The binder covers a mostly helical surface of a DUF222 domain-containing protein from Gordonia, a patch where small polar and hydrophobic side chains lie among charged ones. The binder is an antibody Fv, with VH and VL each numbered sequentially along the chain shown. The structures are modeled and the outcomes computed, so read every binding effect as a prediction rather than a measurement.

Target: MSHRVDRLDAGLADLVDRVGADDLSPCLYSLAITVMSAVDTGDDTEVTAALTELKERGSVAPSSALQINSLLSQYEQRAFAARRRGDQAARERAFFQARALNCVAHVIGADRGGRPARDRLRDATYEAAVACRGPAAVRSVLIRYAG

Starting binder: VH: EVQLQQSGPELVKPGASVKMSCKASGYTFTRLAIHWVKQKPGQGLEWIGYIFISDGKTKYNEKFKGKATLTSDKSSSTAYMELSSLTSEDSAVYYCARIYPVNYWGQGTLVTVSA VL: DIVMTQSPATLSVTPGDRVSLSCRASQSIFIHLHWYRQKSHESPRLLIKYAFNLASGIPSRFSGSGSGSDFTLSINSVEPEDVGVYYCQNIDRTPLTFGSGTKLEIK

Computed backbone of the complex, before any changes:
Amino acid sequence: MSHRVDRLDAGLADLVDRVGADDLSPCLYSLAITVMSAVDTGDDTEVTAALTELKERGSVAPSSALQINSLLSQYEQRAFAARRRGDQAARERAFFQARALNCVAHVIGADRGGRPARDRLRDATYEAAVACRGPAAVRSVLIRYAG
Amino acid sequence: EVQLQQSGPELVKPGASVKMSCKASGYTFTRLAIHWVKQKPGQGLEWIGYIFISDGKTKYNEKFKGKATLTSDKSSSTAYMELSSLTSEDSAVYYCARIYPVNYWGQGTLVTVSA
Amino acid sequence: DIVMTQSPATLSVTPGDRVSLSCRASQSIFIHLHWYRQKSHESPRLLIKYAFNLASGIPSRFSGSGSGSDFTLSINSVEPEDVGVYYCQNIDRTPLTFGSGTKLEIK
């Protein structure tokens, strides 16, 4: 059974599989950067801190992971509230911001501990493609790391 | 809105030490990684190192080990750099900055080493 | 250490010109490169993040391209406010070295 990322774009799963073991971590980081650039979340200090920790330390503290999950819940709540009041623009903004943060959560391993980096990359790739409203930006990142 | 506010200019004697500060303002003070950069007058930029304000963890450019010491005060969200055994080669503007994933710079601290 | 080599050292142009600034890394840094402009007596200002991503508030006449070891900053129609020194920076691995700069002048 192909990964859900193949239902968006059949080649993305293949690209993920071709990223070499030593390139998985930099690819994950670059994917998060790409998503955060494409989806304007403003000055999101919690995301900035977590990505800085990941880049400089190779992992994030459990408290940082919890803060990313809390922020994700906040955007999901904003999307729900905007839907209830009929504010389509606010609903869309919050939806794509939540998808961007879900990508970050996969990148840093906040969704659940101990998952292999390639599995995290598959899930992060799916969320990034949704957040960026298509596979093009995500494919560009993966191609740069695929052998 | 995030700002890095640096301490004012310093005029110091050769052989002395100087300590400058970089205060981070905005929402998340305790988990900032602050980088330091040197620029001699009319010259390019040199990366010195970084410090995480939250726990004081550092990384140095080997060229600056023994010259620069980075510390932090978590409660005031302030990073510090101390330069020791000053010579005329240390006369420069020193910036604190965040480099990635977002980028912003302090206004710089001018250090002048004069006999 | 990764050496960042910029060329040309100085570029004199007329407003409206299209220009390209070169930055070469001594080893591959993938997309981990920032471009800055520094005006006299100011802090560096980020123009392009991660090789090709336009920074917030930067006009669309600026663009970046390249990956690996060869990078280009392009300005498709230079304006007088673009005068300054342009630096590239390796942000892949420490030390986070800068290029020597390209000075852009208006003639």

Each design is made from, and compared with, the baseline, meaning the best binder so far.

Q: Is VH R31W worth pursuing for predicted binding?

A: No, it is predicted to bind far worse. In CDR-H1, R31 forms a salt bridge with target E46 and hydrogen bonds to S64 and Q67. Tryptophan is bulky and uncharged, so it probably cannot replace those polar links. The model finds no reliable placement for this design.

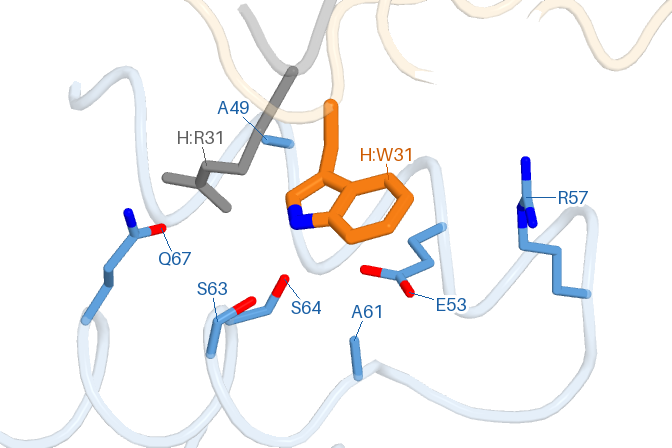
VH R31W with target E53, R57, S64 and Q67, showing the old side chain in gray, the new one in orange and target residues in blue. Dashes in these pictures mark polar contacts in a single prediction; a bond that most other predictions lack is treated as absent in the text.

Q: Only predicted gains fit my budget. Does VL F30M qualify?

A: It doesn't; computed binding falls sharply. F30, in CDR-L1, only grazes target R144 and Y145, yet with methionine the docking becomes uncertain. A flat ring may suit those neighbors better than a flexible chain, though such light contact hardly explains so large a loss.

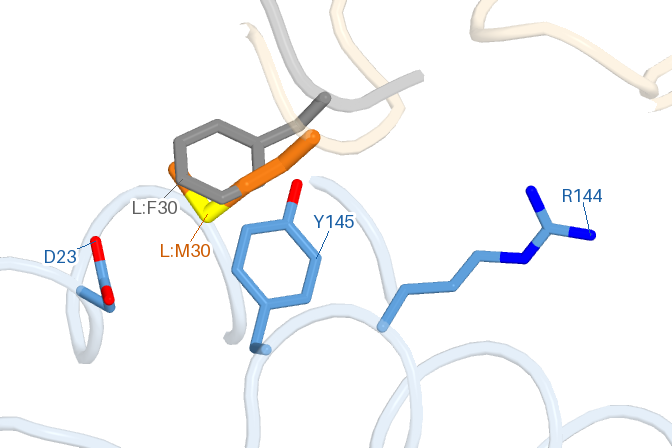
VL F30M with target D23, R144 and Y145.

Q: Does VL D92S leave modeled binding better or worse than the baseline?

A: Worse, in the prediction. D92, in CDR-L3, makes a backbone hydrogen bond with target K55, and the serine design has no dependable pose. Serine has the same backbone atoms, so the cause is unclear. Aspartate's negative charge may help near the lysine.

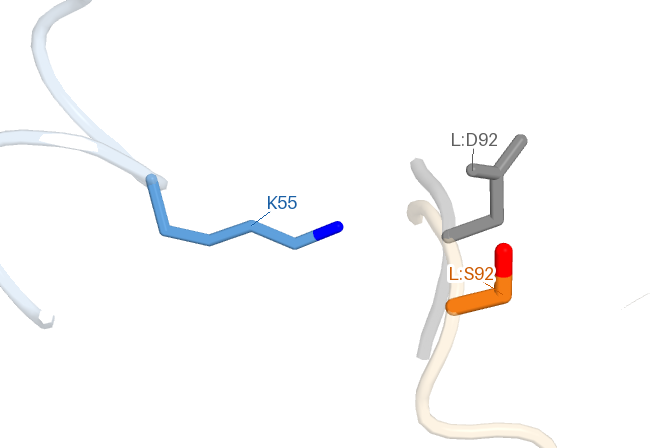
VL D92S with target K55.

Q: Would VL F52S be expected to lose grip on the target?

A: No, its predicted grip tightens. Neither phenylalanine nor serine at this CDR-L2 position touches the target consistently, so the contacts do not account for the gain. VL F52S joins the baseline.

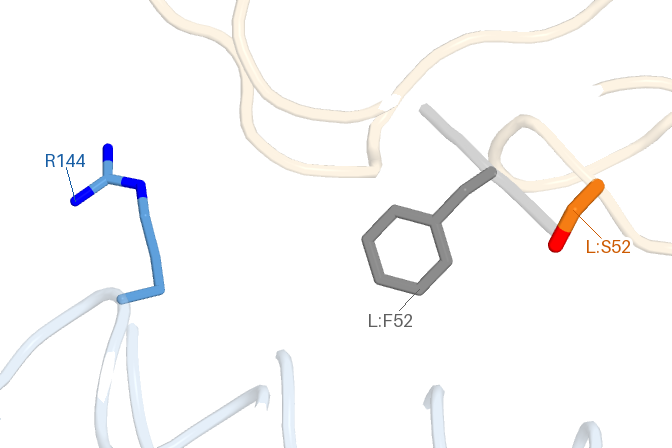
VL F52S with target R144.

Q: Could you tell me whether VL F30W + VL Y50V improves predicted affinity?

A: No, predicted affinity drops steeply. In the current baseline, F30 rests against target S30, V141 and R144, while Y50 in CDR-L2 leans on target I33. Tryptophan may crowd the first site and valine may fall short of the second. The pose is unreliable, and the two effects cannot be separated.

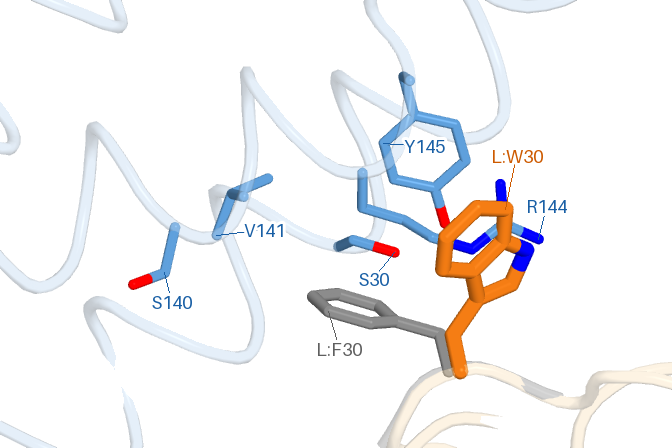
VL F30W, laid onto the earlier design's pose, with target S30, V141, R144 and Y145.

Q: What's the likely effect of VH D55N + VL N53S?

A: Likely a large loss in binding, with no trustworthy complex predicted. D55, in CDR-H2, forms a salt bridge with target R57, which neutral asparagine cannot make. N53, in CDR-L2, merely brushes target S37. The lost charge pair is the more obvious suspect, but neither mutation is tested alone.

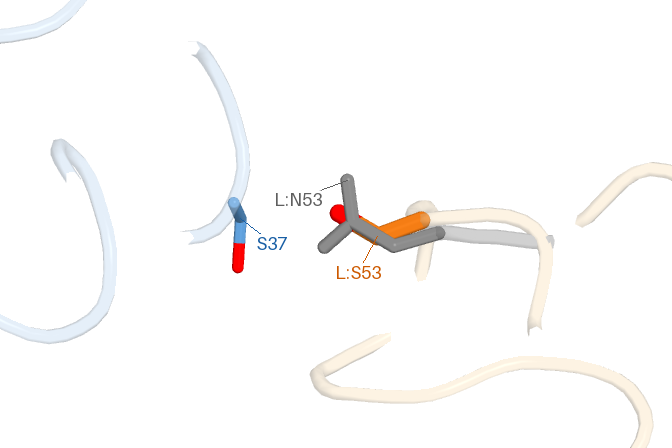
VL N53S with target S37.

Q: Do the predictions make VL I31V worth pursuing?

A: No, it is expected to bind much worse. I31, in CDR-L1, sits at the edge of target I33 and T34. Valine is just one methyl group smaller, yet the model can no longer place the binder with confidence. These faint contacts leave the result unexplained.

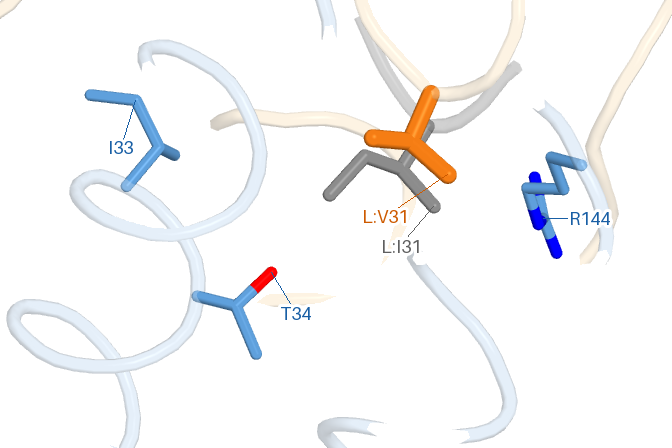
VL I31V with target I33, T34 and R144.

Q: If I fund only predicted improvements, does VH Y100H + VL D92G qualify?

A: It doesn't; modeled binding goes far down, and no clear pose emerges. Y100, in CDR-H3, lies against target K55 and E56 and hydrogen bonds to E56, while D92 holds K55 through a backbone bond. Histidine offers a smaller ring and glycine may loosen CDR-L3. Either could disturb this shared patch.

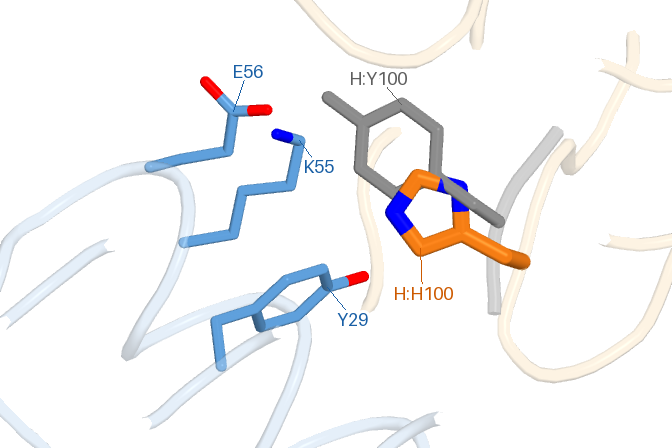
VH Y100H, laid onto the earlier design's pose, with target Y29, K55 and E56.

Q: Is VH Y27F + VH Y50D predicted to bind better or worse than the baseline?

A: Better, by the model's estimate. In CDR-H1, Y27 only skims target T45, and phenylalanine makes no lasting contact. In CDR-H2, Y50 touches and hydrogen bonds to target E56, whereas aspartate puts a negative charge beside that glutamate, which would normally be unfavorable.

Elsewhere, however, VH K59 gains a salt bridge with E56, and VH R31 settles against target E53. These new contacts may outweigh the repulsion, but neither mutation can be credited alone. Both enter the baseline.

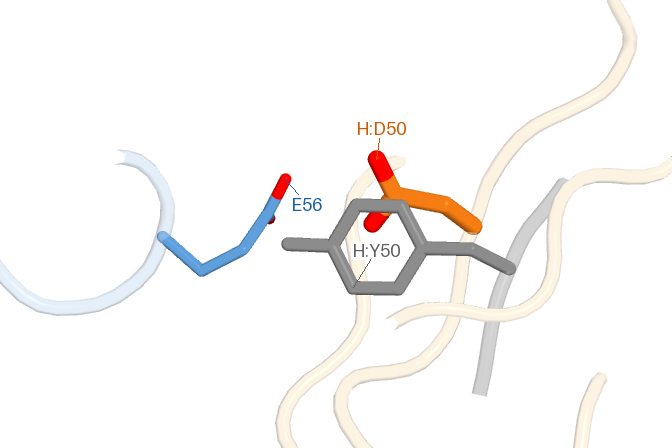
VH Y50D with target E56.

Q: Would VH P101A loosen the modeled grip on the target?

A: No, the modeled grip tightens. Alanine keeps proline's contact with target T48 and adds a backbone hydrogen bond to T52. Proline has no backbone NH to donate, so freeing that group in CDR-H3 is a plausible reason for the gain.

CDR-H1 contacts shift too. VH F29 meets target A49, while VH R31 leaves E46, A49 and S64 and gains a backbone hydrogen bond with target R57, despite their like charges. VH P101A is carried forward.

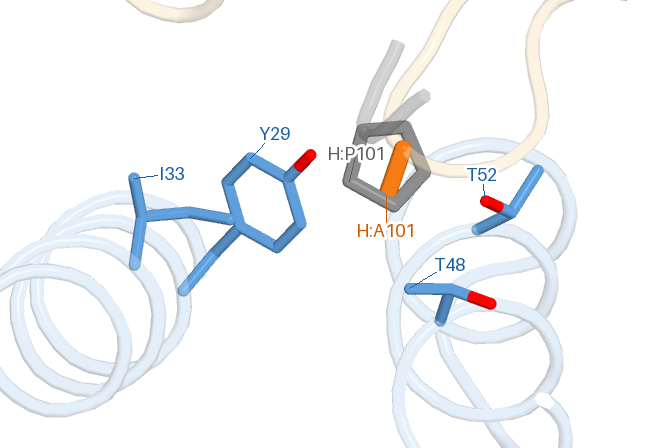
VH P101A with target T48 and T52.

Q: Would you tell me whether VH R31M raises computed affinity?

A: No, computed affinity drops. R31 now lies along target E53, R57 and A61 and forms a salt bridge with E53. Methionine keeps the E53 contact and the backbone bond to R57, but loses the salt bridge and the other packing. Relief from the like charge of R57 apparently does not compensate.

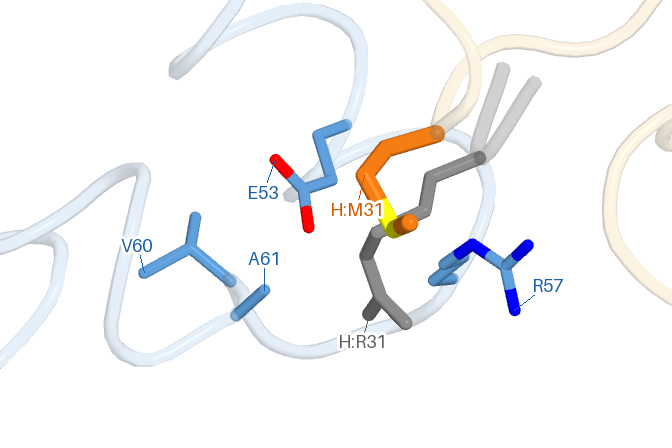
VH R31M with target E53, R57, V60 and A61.

Q: What is VH F52H + VH A101P likely to do?

A: It likely causes a large loss in binding. In CDR-H2, F52 covers target E56 and R57; histidine stays against R57 and trades the E56 packing for a hydrogen bond. Proline at 101 touches T48 and A49 but gives up the backbone bond to T52.

VH H35 also loses its hydrogen bond to E56, and VH V102 leaves T48 and A49, although VL S28 gains a bond to target R144. Proline's poorer showing earlier suggests it contributes, but histidine's share is unknown.

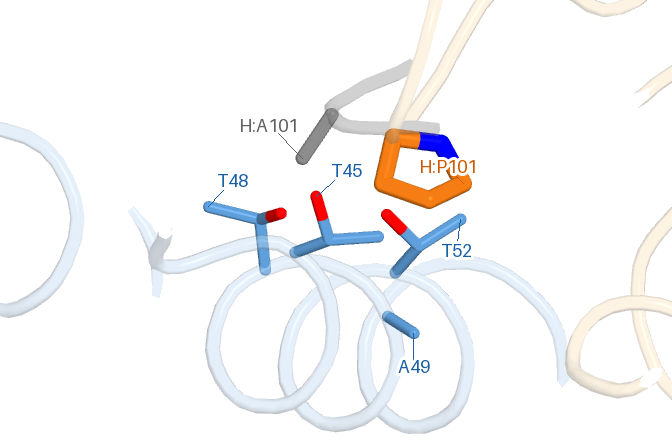
VH A101P with target T45, T48, A49 and T52.

Q: Is VH L32A worth taking further on predicted binding?

A: No, predicted binding is weaker. L32, in CDR-H1, nestles against target T52 and E53, while the shorter alanine only grazes E56. VH V102 also loses contact with T48 and A49, suggesting that leucine's bulk helps seat the neighboring CDR-H3.

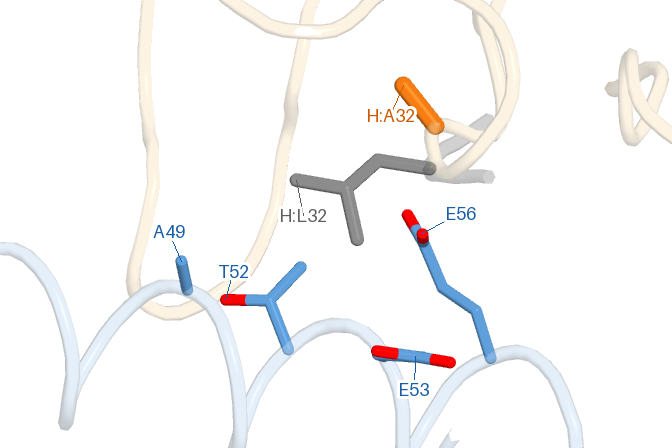
VH L32A with target A49, T52, E53 and E56.

Q: My budget covers only modeled gains. Does VH Y100E make the cut?

A: It doesn't; modeled binding falls a long way, and the placement becomes unreliable. Y100 spreads across target T52, K55 and E56. Glutamate could in principle pair with K55, but it removes the broad ring and brings a negative charge toward E56, both plausible costs.

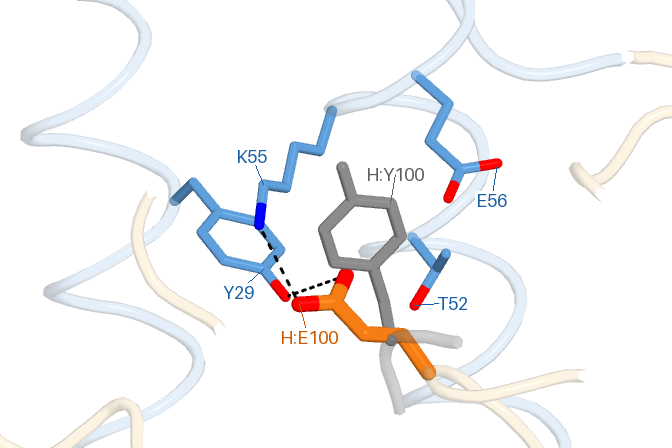
VH Y100E with target Y29, T52, K55 and E56.

Q: Against the baseline, is computed binding better or worse with VH R31W + VH L32S?

A: Far worse in the computation, which settles on no convincing pose. Tryptophan removes R31's salt bridge to target E53, and serine removes the leucine bulk against T52 and E53. Their shares are unknown, but the result agrees with the earlier single mutations at both positions.

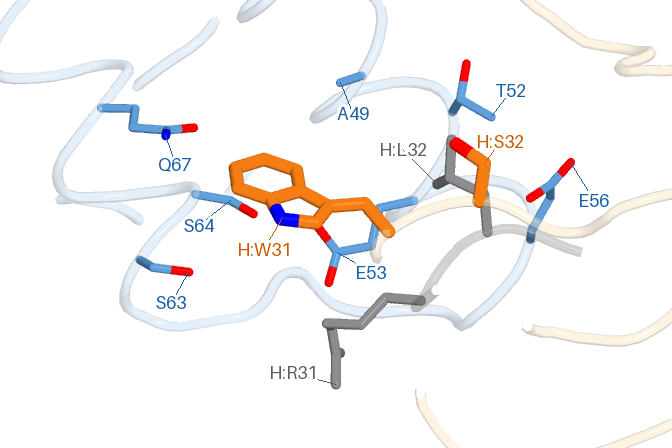
VH R31W + VH L32S with target A49, T52, E53 and E56.

Q: Would VL N53Q be predicted to lose grip?

A: No, its predicted grip stays about the same. N53 hydrogen bonds to target S37 in this baseline, and the longer glutamine simply rests against that serine. This particular bond seems dispensable when contact remains. The baseline keeps asparagine.

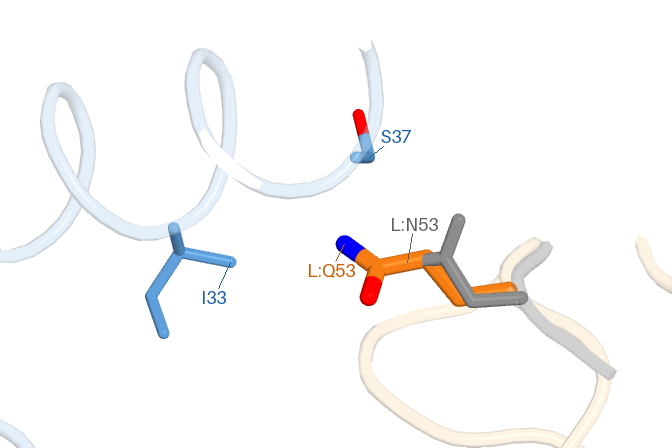
VL N53Q with target I33 and S37.

Q: Can you say whether VH A101P + VL D92E improves expected affinity?

A: No, expected affinity drops substantially. Glutamate keeps the backbone bond with target K55 and adds a salt bridge to R144. Proline touches T48 and T52 but loses the backbone bond to T52.

CDR-H1 also reverts: VH F29 leaves target A49, and VH R31 returns from R57 to E46, A49 and S64. This mirrors the changes seen with P101A and points toward proline, though glutamate's own effect is not isolated.

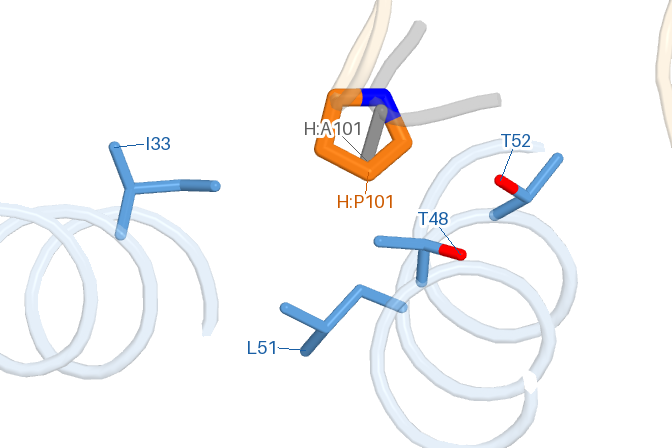
VH A101P with target I33, T48, L51 and T52.

The best design overall carries VH Y27F + VH Y50D + VH P101A + VL F52S. It is predicted to bind far better than the starting binder, and its interface is modeled with confidence.

Final binder: VH: EVQLQQSGPELVKPGASVKMSCKASGFTFTRLAIHWVKQKPGQGLEWIGDIFISDGKTKYNEKFKGKATLTSDKSSSTAYMELSSLTSEDSAVYYCARIYAVNYWGQGTLVTVSA VL: DIVMTQSPATLSVTPGDRVSLSCRASQSIFIHLHWYRQKSHESPRLLIKYASNLASGIPSRFSGSGSGSDFTLSINSVEPEDVGVYYCQNIDRTPLTFGSGTKLEIK

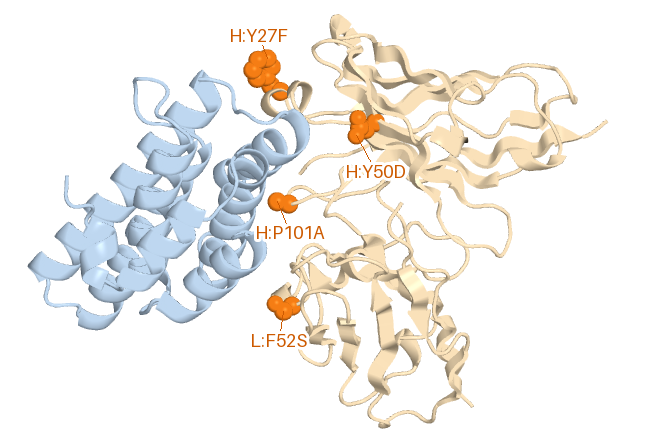
The whole final complex, with the target in pale blue, the binder in pale orange and side chains that differ from the start as orange spheres.

The predictions favor a binder that fits closely along the target helix from T48 to R57. In CDR-H3, that means tyrosine at VH 100 over T52, K55 and E56, followed by alanine and valine, whose backbones hydrogen bond to T52. In CDR-H1, they favor a long, positive arginine at VH 31 for E53 and a bulky, hydrophobic leucine at VH 32. VH F52 and D55 supply a ring and a negative charge for target R57, though neither is tested alone.

On the VL side, the predictions favor phenylalanine at 30 against target S30, V141, R144 and Y145, isoleucine at 31, aspartate at 92 near K55, and serine over phenylalanine at 52. VL 53 accepts either asparagine or glutamine. They argue against proline at VH 101, glutamate at VH 100, an uncharged replacement at VH 31 and a small side chain at VH 32. An added salt bridge or hydrogen bond is no assurance of better predicted binding when the central contacts are lost alongside it.